Substitutions in a minibinder against a nucleotidyltransferase domain protein

The target is a polymerase beta nucleotidyltransferase domain-containing protein from Campylobacterales.

Target sequence: MKLIPTKNQAIINILQEYFRNQSFTFVLLFGSYANGTQSEMSDIDIGLFFSEEVDYMELGYHTAKLSSLLDKKVDLISLNDLYKKDPLIAFEILDNHQCLVCNNQEKYIRFKTVTQLAYLDNKPLIELNRANLLKRIEQKNTIGKRNYVREN

Starting minibinder: SSASEEKIEKAIEAIAAYAERLKELEASDDPGSSAGRRKRRQLLRNLQSTVFKLYELLEKEEQ

A model of the two together, with the target as the first chain:
């Protein structure tokens, strides 16, 4: 079990209190604040699993309120169907997150299980892309400066 | 109605928050990273959806 630094614990407590009064099925902290690698300029990354249809107006409203409350950059995403929409971030969240609020353990477990199965289905392509990236990095380190193409 | 006006105000606040996050992202040290590009896509999708929702709310007000 990792101990969370004192300043992150204060932020986590505020987030837990904020979301306790909301109707999300579960809420996950991820990114640098979840793994302890944050700097003062780091975003606070939060995933919300909506109990009903995803409402991006509500997501943006909470972004505004939390950014003001914490005086920090806050990024909120929907976790609903995340492995279909943004599979790489879904896999990152599966790998490292903290559950801030969980109002339905079965749905939280299902989210992790579905994401794990999607990861296994995509593993050969993920490994190929990692190998290609490492070759490109090695080429730049050994041959000198070259323009490179960033993929979107 | 008062409920409709509240939703319209909430939508405008959400749009402003998404616009601010986009500005902050473009001013960051690494907006072209894979994480930065992913965040931009997500913010743009969310902004588009919220603008569409605001448009629907305003259409109902005309009725």
């Amino acid at each position: 079990m990792k101990l969370i630094p004192t300043k992150n614990q204060a932020i986590i407590n505020i987030l837990q209190e904020y979301f306790r009064n909301q109707s999300f099925t579960f809420v996950l902290l991820f990114g640098s604040y979840a793994n302890g690698t944050q700097s003062e300029m780091s975003d606070i990354d939060i995933g919300l699993f909506f109990s009903e249809e995803v409402d991006y107006m509500e997501l943006g409203y909470h972004t505004a309120k939390l950014s003001s409350l914490l005086d920090k950059k806050v990024d909120l995403i929907s976790l609903n169907d995340l492995y279909k929409k943004d599979p790489l971030i879904a896999f990152e969240i599966l790998d490292n997150h903290q559950c801030l609020v969980c109002n339905n353990q079965e749905k939280y477990i299902r989210f992790k299980t579905v994401t794990q199965l999607a990861y296994l289905d995509n593993k050969p392509l993920i490994e190929l892309n990692r190998a290609n990236l490492l070759k490109r990095i090695e080429q730049k380190n050994t041959i000198g400066k070259r323009n490179y193409v960033r993929e979107n | 109605s008062s409920a409709s006006e509240e939703k319209i105000e909430k939508a405008i606040e959400a749009i402003a928050a998404y616009a601010e996050r986009l500005k902050e992202l473009e001013a960051s040290d690494d907006p072209g990273s894979s994480a930065g590009r992913r965040k931009r896509r997500q913010l743009l999708r969310n902004l588009q959806s919220t603008v569409f929702k605001l448009y629907e709310l305003l259409e109902k007000e005309e009725q």

Every structure and every effect on binding described here comes from computation, not from an experiment.

How does the E24Q variant compare with the starting design in predicted affinity? It outperforms it. On binder helix 1, Gln24 rests against target Lys73 just as Glu24 did, while binder Lys7 gains a contact with target Met57. These contacts do not explain why removing the charge helps. The variant becomes the template, the design on which further substitutions are made.

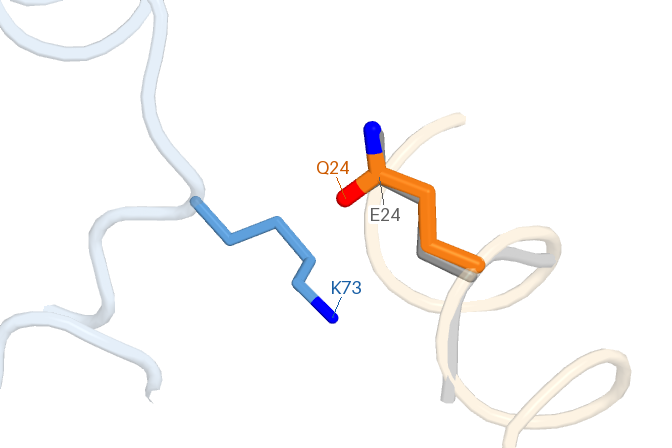
E24Q beside target Lys73, with the old side chain in gray, the new one in orange and the target in blue. Each close-up shows one of several predicted models, with close polar atoms joined by dashes; the text counts only contacts that most of the models share.

Is T50L tolerated without loss of predicted affinity? No, a great deal is lost. Thr50, on binder helix 2, hydrogen-bonds to the backbone of target Tyr56 and lies against target Met57. Leucine is bulkier and has no hydroxyl for that bond. Either difference could matter, but the variant cannot be placed reliably on the target.

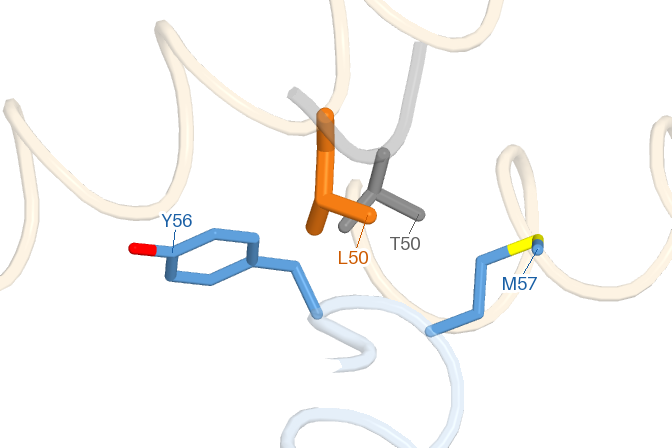
T50L with target Tyr56 and Met57.

Would ordering S49N give me a better binder than I have now? No, a worse one is predicted. Asparagine keeps serine's contact from helix 2 to target Tyr56, but other contacts shift. Binder Tyr18, Arg38 and Gln42 gain partners, while binder Lys7 and Lys10 leave target Met57 and binder Glu13 leaves target Tyr61. The larger side chain may nudge the binder into a poorer fit.

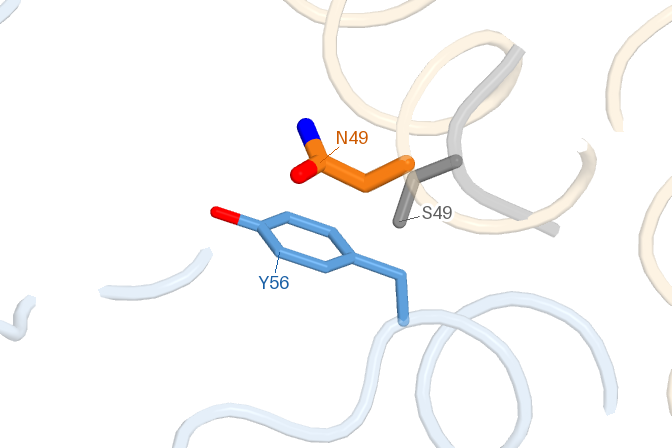
S49N with target Tyr56.

What would you expect A17D to do to the strength of binding? It is predicted to weaken it greatly. On binder helix 1, both residues touch target Ala64, but aspartate brings a charge against that nonpolar side chain, which is probably costly. Binder Arg21 also trades its salt bridge with target Asp43 for hydrogen bonds to target Ser67 and the Val74 backbone.

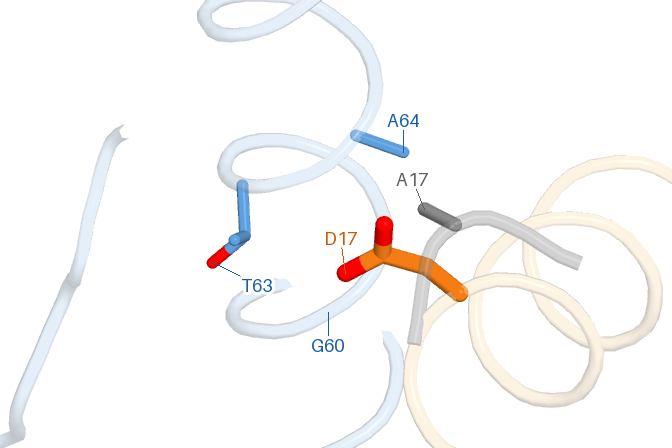
A17D with target Gly60, Thr63 and Ala64.

How does R38V measure up to the template? The two match closely in computed affinity. Valine preserves the contact from binder helix 2 to target Ile89, suggesting that a nonpolar surface is enough here and that arginine's charge is dispensable. The template keeps Arg38.

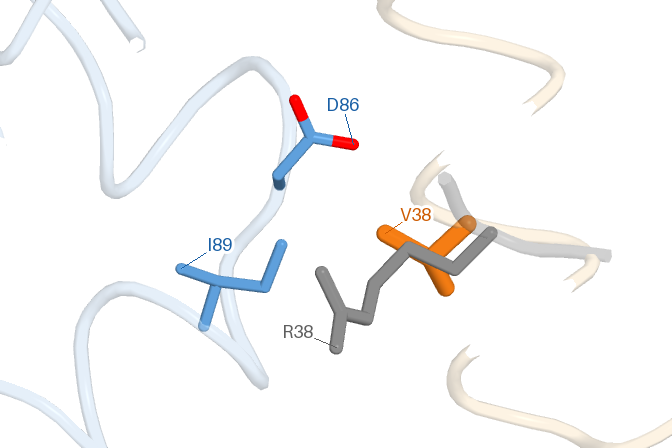
R38V with target Asp86 and Ile89.

Can the binder take Q42R without losing predicted affinity? Yes, and the prediction even improves. Gln42, on binder helix 2, only grazes target Ile77, Asp86 and Ile89. Arginine lies against Ile77 and forms a salt bridge with target Asp75, so its long stem and positive tip seem to suit this mixed nonpolar and acidic patch. Among other shifts, binder Lys53 gains a salt bridge with target Asp55 and a contact with Met57, and binder Arg21 exchanges Asp75 for the backbone of target Val74. The template now carries E24Q+Q42R.

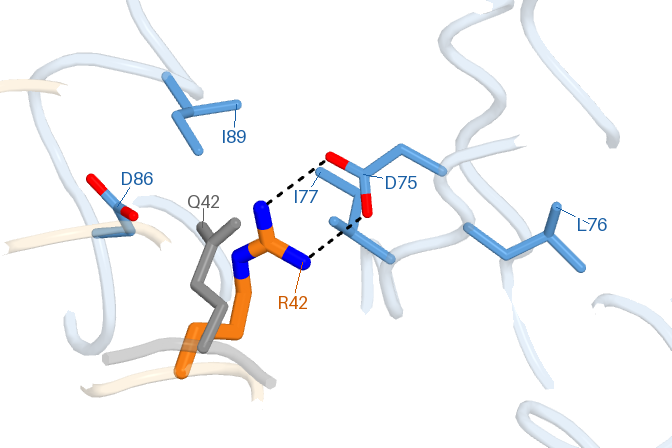
Q42R with target Asp75, Leu76, Ile77, Asp86 and Ile89.

Would E20R get me a better binder? No, the model predicts an equivalent one. Neither residue at this helix 1 position keeps a steady hold on the target. Binder Arg21 replaces Arg42 in pairing with target Asp75, apparently an even trade, and the substitution is not kept.

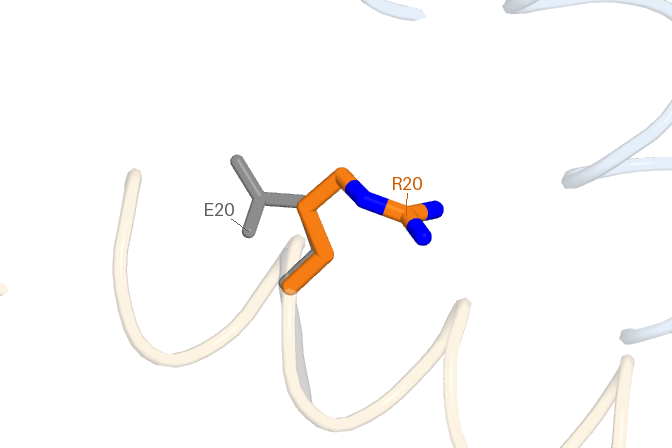
E20R, with no target residue near enough to draw.

What is Q48M expected to do to binding strength, if anything? Probably nothing. Neither glutamine nor methionine at this helix 2 position makes lasting contact with the target, so the added nonpolar surface appears to go unused. The template stays as it is.

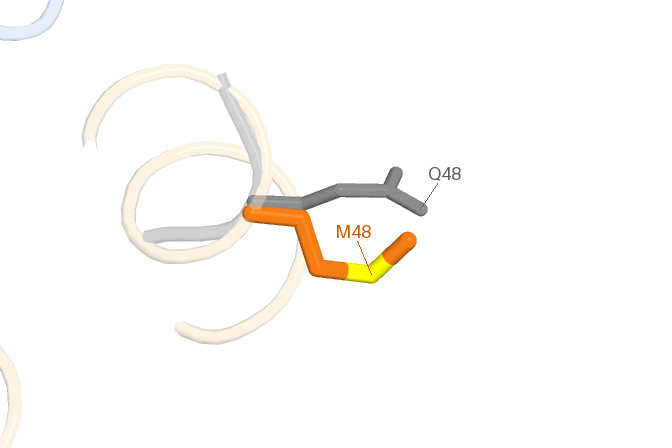
Q48M, with no target residue within drawing range.

Where does the L25V variant stand against the template? Its modelled affinity is about the same. Residue 25 of binder helix 1 has no stable target partner before or after. Target Asp75 again swaps binder Arg42 for Arg21 with no evident benefit, and the template retains Leu25.

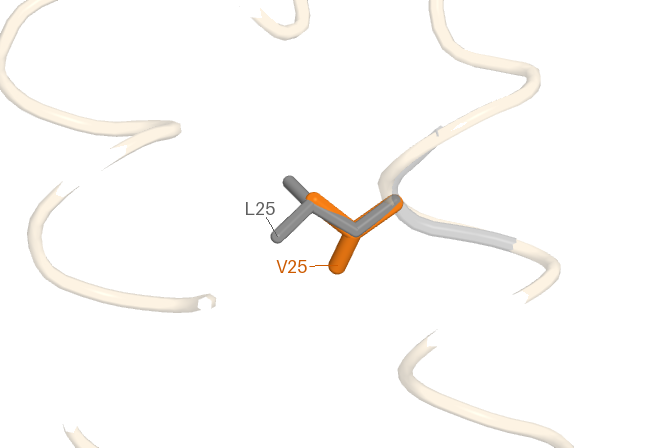
L25V, with no target residue close enough to show.

Is D29G tolerated? Yes, with predicted affinity essentially unchanged. This binder loop position does not engage the target in either form, and removing its side chain leaves the interface contacts as they were. The substitution is not carried forward.

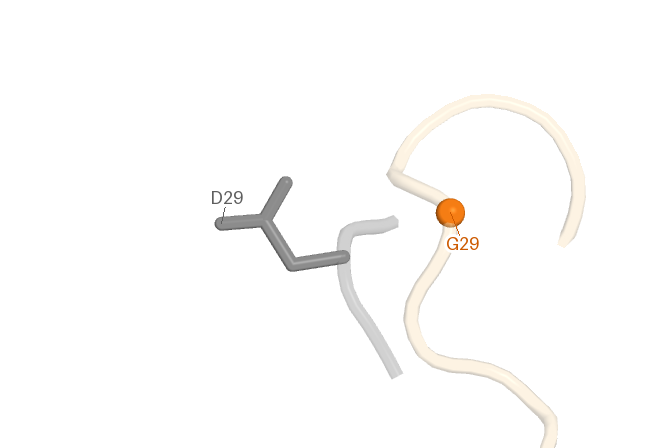
D29G, with no target residue near enough to appear.

Would I have a better binder if I ordered A11L? No, a far worse one is predicted. Ala11, on binder helix 1, sits against target Met57. Leucine might seem a good partner for methionine, but there may be room for little more than a methyl group. That remains an inference, since the variant yields no trustworthy bound structure.

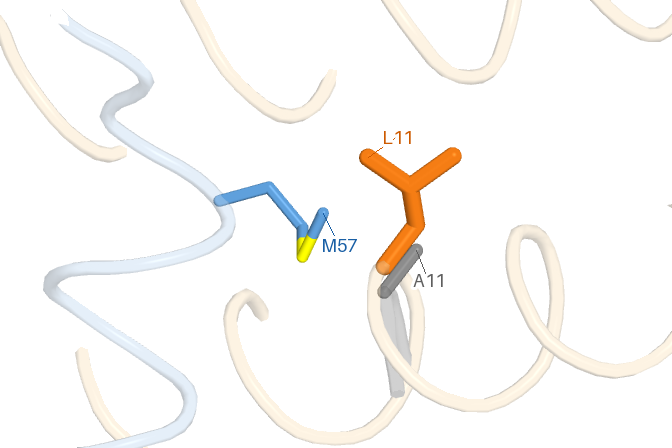
A11L with target Met57.

What effect should I expect from R42E? It is predicted to weaken binding. Binder Arg42's salt bridge with target Asp75 and its contact with Ile77 disappear, and glutamate sits near the like charge of target Asp86. Binder Lys53 also loses its contacts, though binder Arg21 and Lys39 gain salt bridges. With arginine ahead of both glutamine and glutamate, this acidic patch seems to prefer a positive partner.

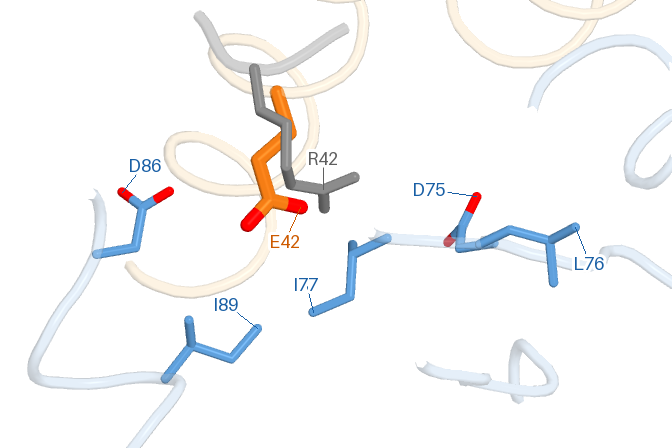
R42E with target Asp75, Leu76, Ile77, Asp86 and Ile89.

How does E13R compare with the template in modelled affinity? It matches it closely. Glu13, on binder helix 1, touches target Tyr61 and Ala64 and forms a salt bridge with Lys65. Arginine keeps only Tyr61, while binder Ala17 gains a contact with target Thr63. The salt bridge may be worth little, or its loss may be offset. The template keeps Glu13.

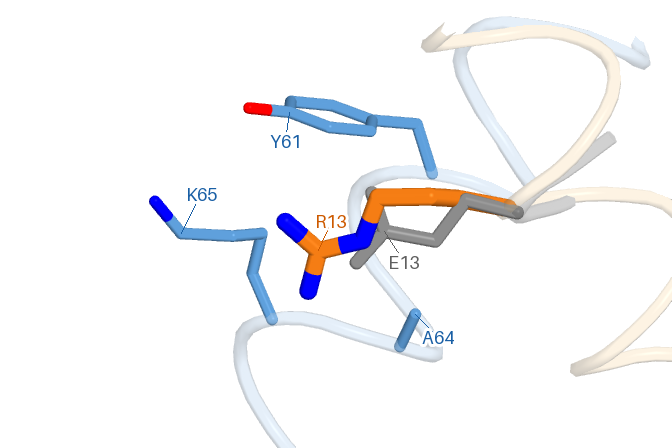
E13R with target Tyr61, Ala64 and Lys65.

Does predicted affinity hold up under Y18E? No, it falls sharply. Tyr18, on binder helix 1, lies over target Gly60 and hydrogen-bonds to the target backbone at Tyr56 and Gly60. Glycine leaves a flat surface that a ring can cover, and a charged glutamate is probably a poor replacement. How this variant would sit on the target is uncertain.

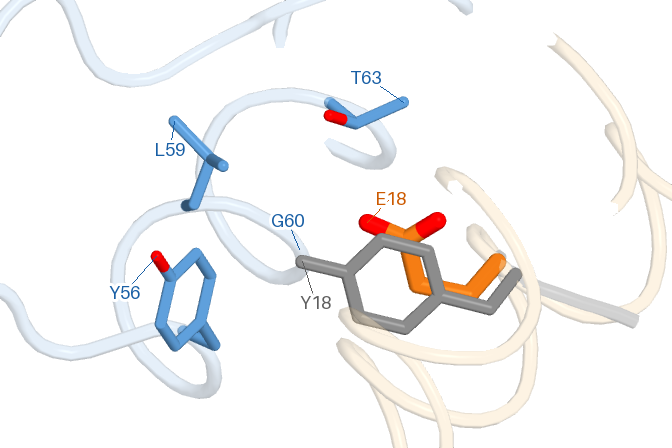
Y18E laid onto the earlier design's pose, with target Tyr56, Leu59, Gly60 and Thr63.

Would ordering Y18P improve on my current binder? No, it is predicted to be much worse. Again no dependable complex emerges. Proline can disrupt a helix, but the explanation that fits both substitutions is the loss of tyrosine's aromatic ring and hydroxyl.

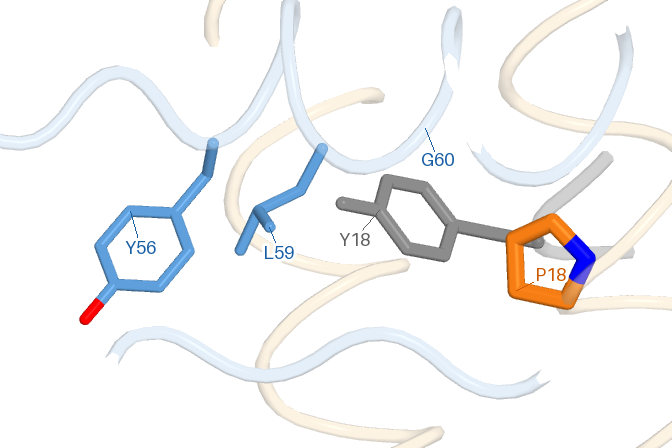
Y18P with target Tyr56, Leu59 and Gly60.

What would A14V be expected to do to binding? Probably weaken it greatly. Ala14, on binder helix 1, nestles against target Met57 and Gly60. Valine keeps both and adds Tyr61, yet binder Lys10 loses its salt bridge with target Glu58, and binder Glu13 comes away from target Tyr61 and Ala64. The branched side chain plausibly wedges the helices apart.

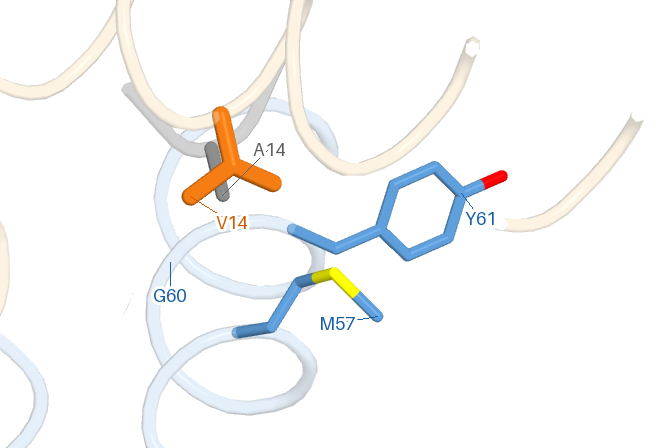
A14V with target Met57, Gly60 and Tyr61.

The best design overall is E24Q+Q42R, which has a confidently modelled interface and is predicted to bind better than the starting design.

Final sequence: SSASEEKIEKAIEAIAAYAERLKQLEASDDPGSSAGRRKRRRLLRNLQSTVFKLYELLEKEEQ

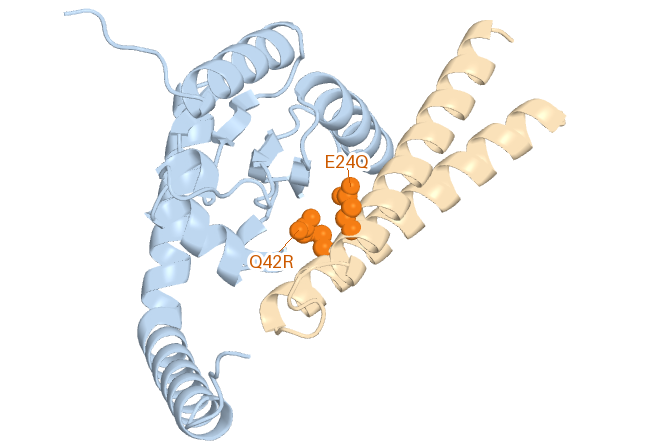
The whole final complex, with the target in pale blue, the binder in pale orange and the E24Q+Q42R side chains as orange spheres.

The predictions favor a close fit against the target helix running from Tyr56 to Lys65. On the binder, that means small alanines at 11, 14 and 17, serine at 49, and Tyr18 and Thr50 to hydrogen-bond to the target backbone. They also favor positive side chains facing the target's aspartates: binder Arg42 at Asp75, accompanied by Arg21, Lys39 and Lys53, whose separate contributions are untested. Glutamine is preferred to glutamate at binder position 24, for unclear reasons, while the substitutions tried at 13, 20, 25, 29, 38 and 48 make little difference. The predictions argue against added bulk at binder positions 11, 14 and 49, negative charge at 17 or 42, and giving up the hydroxyl-bearing side chains at 18 and 50.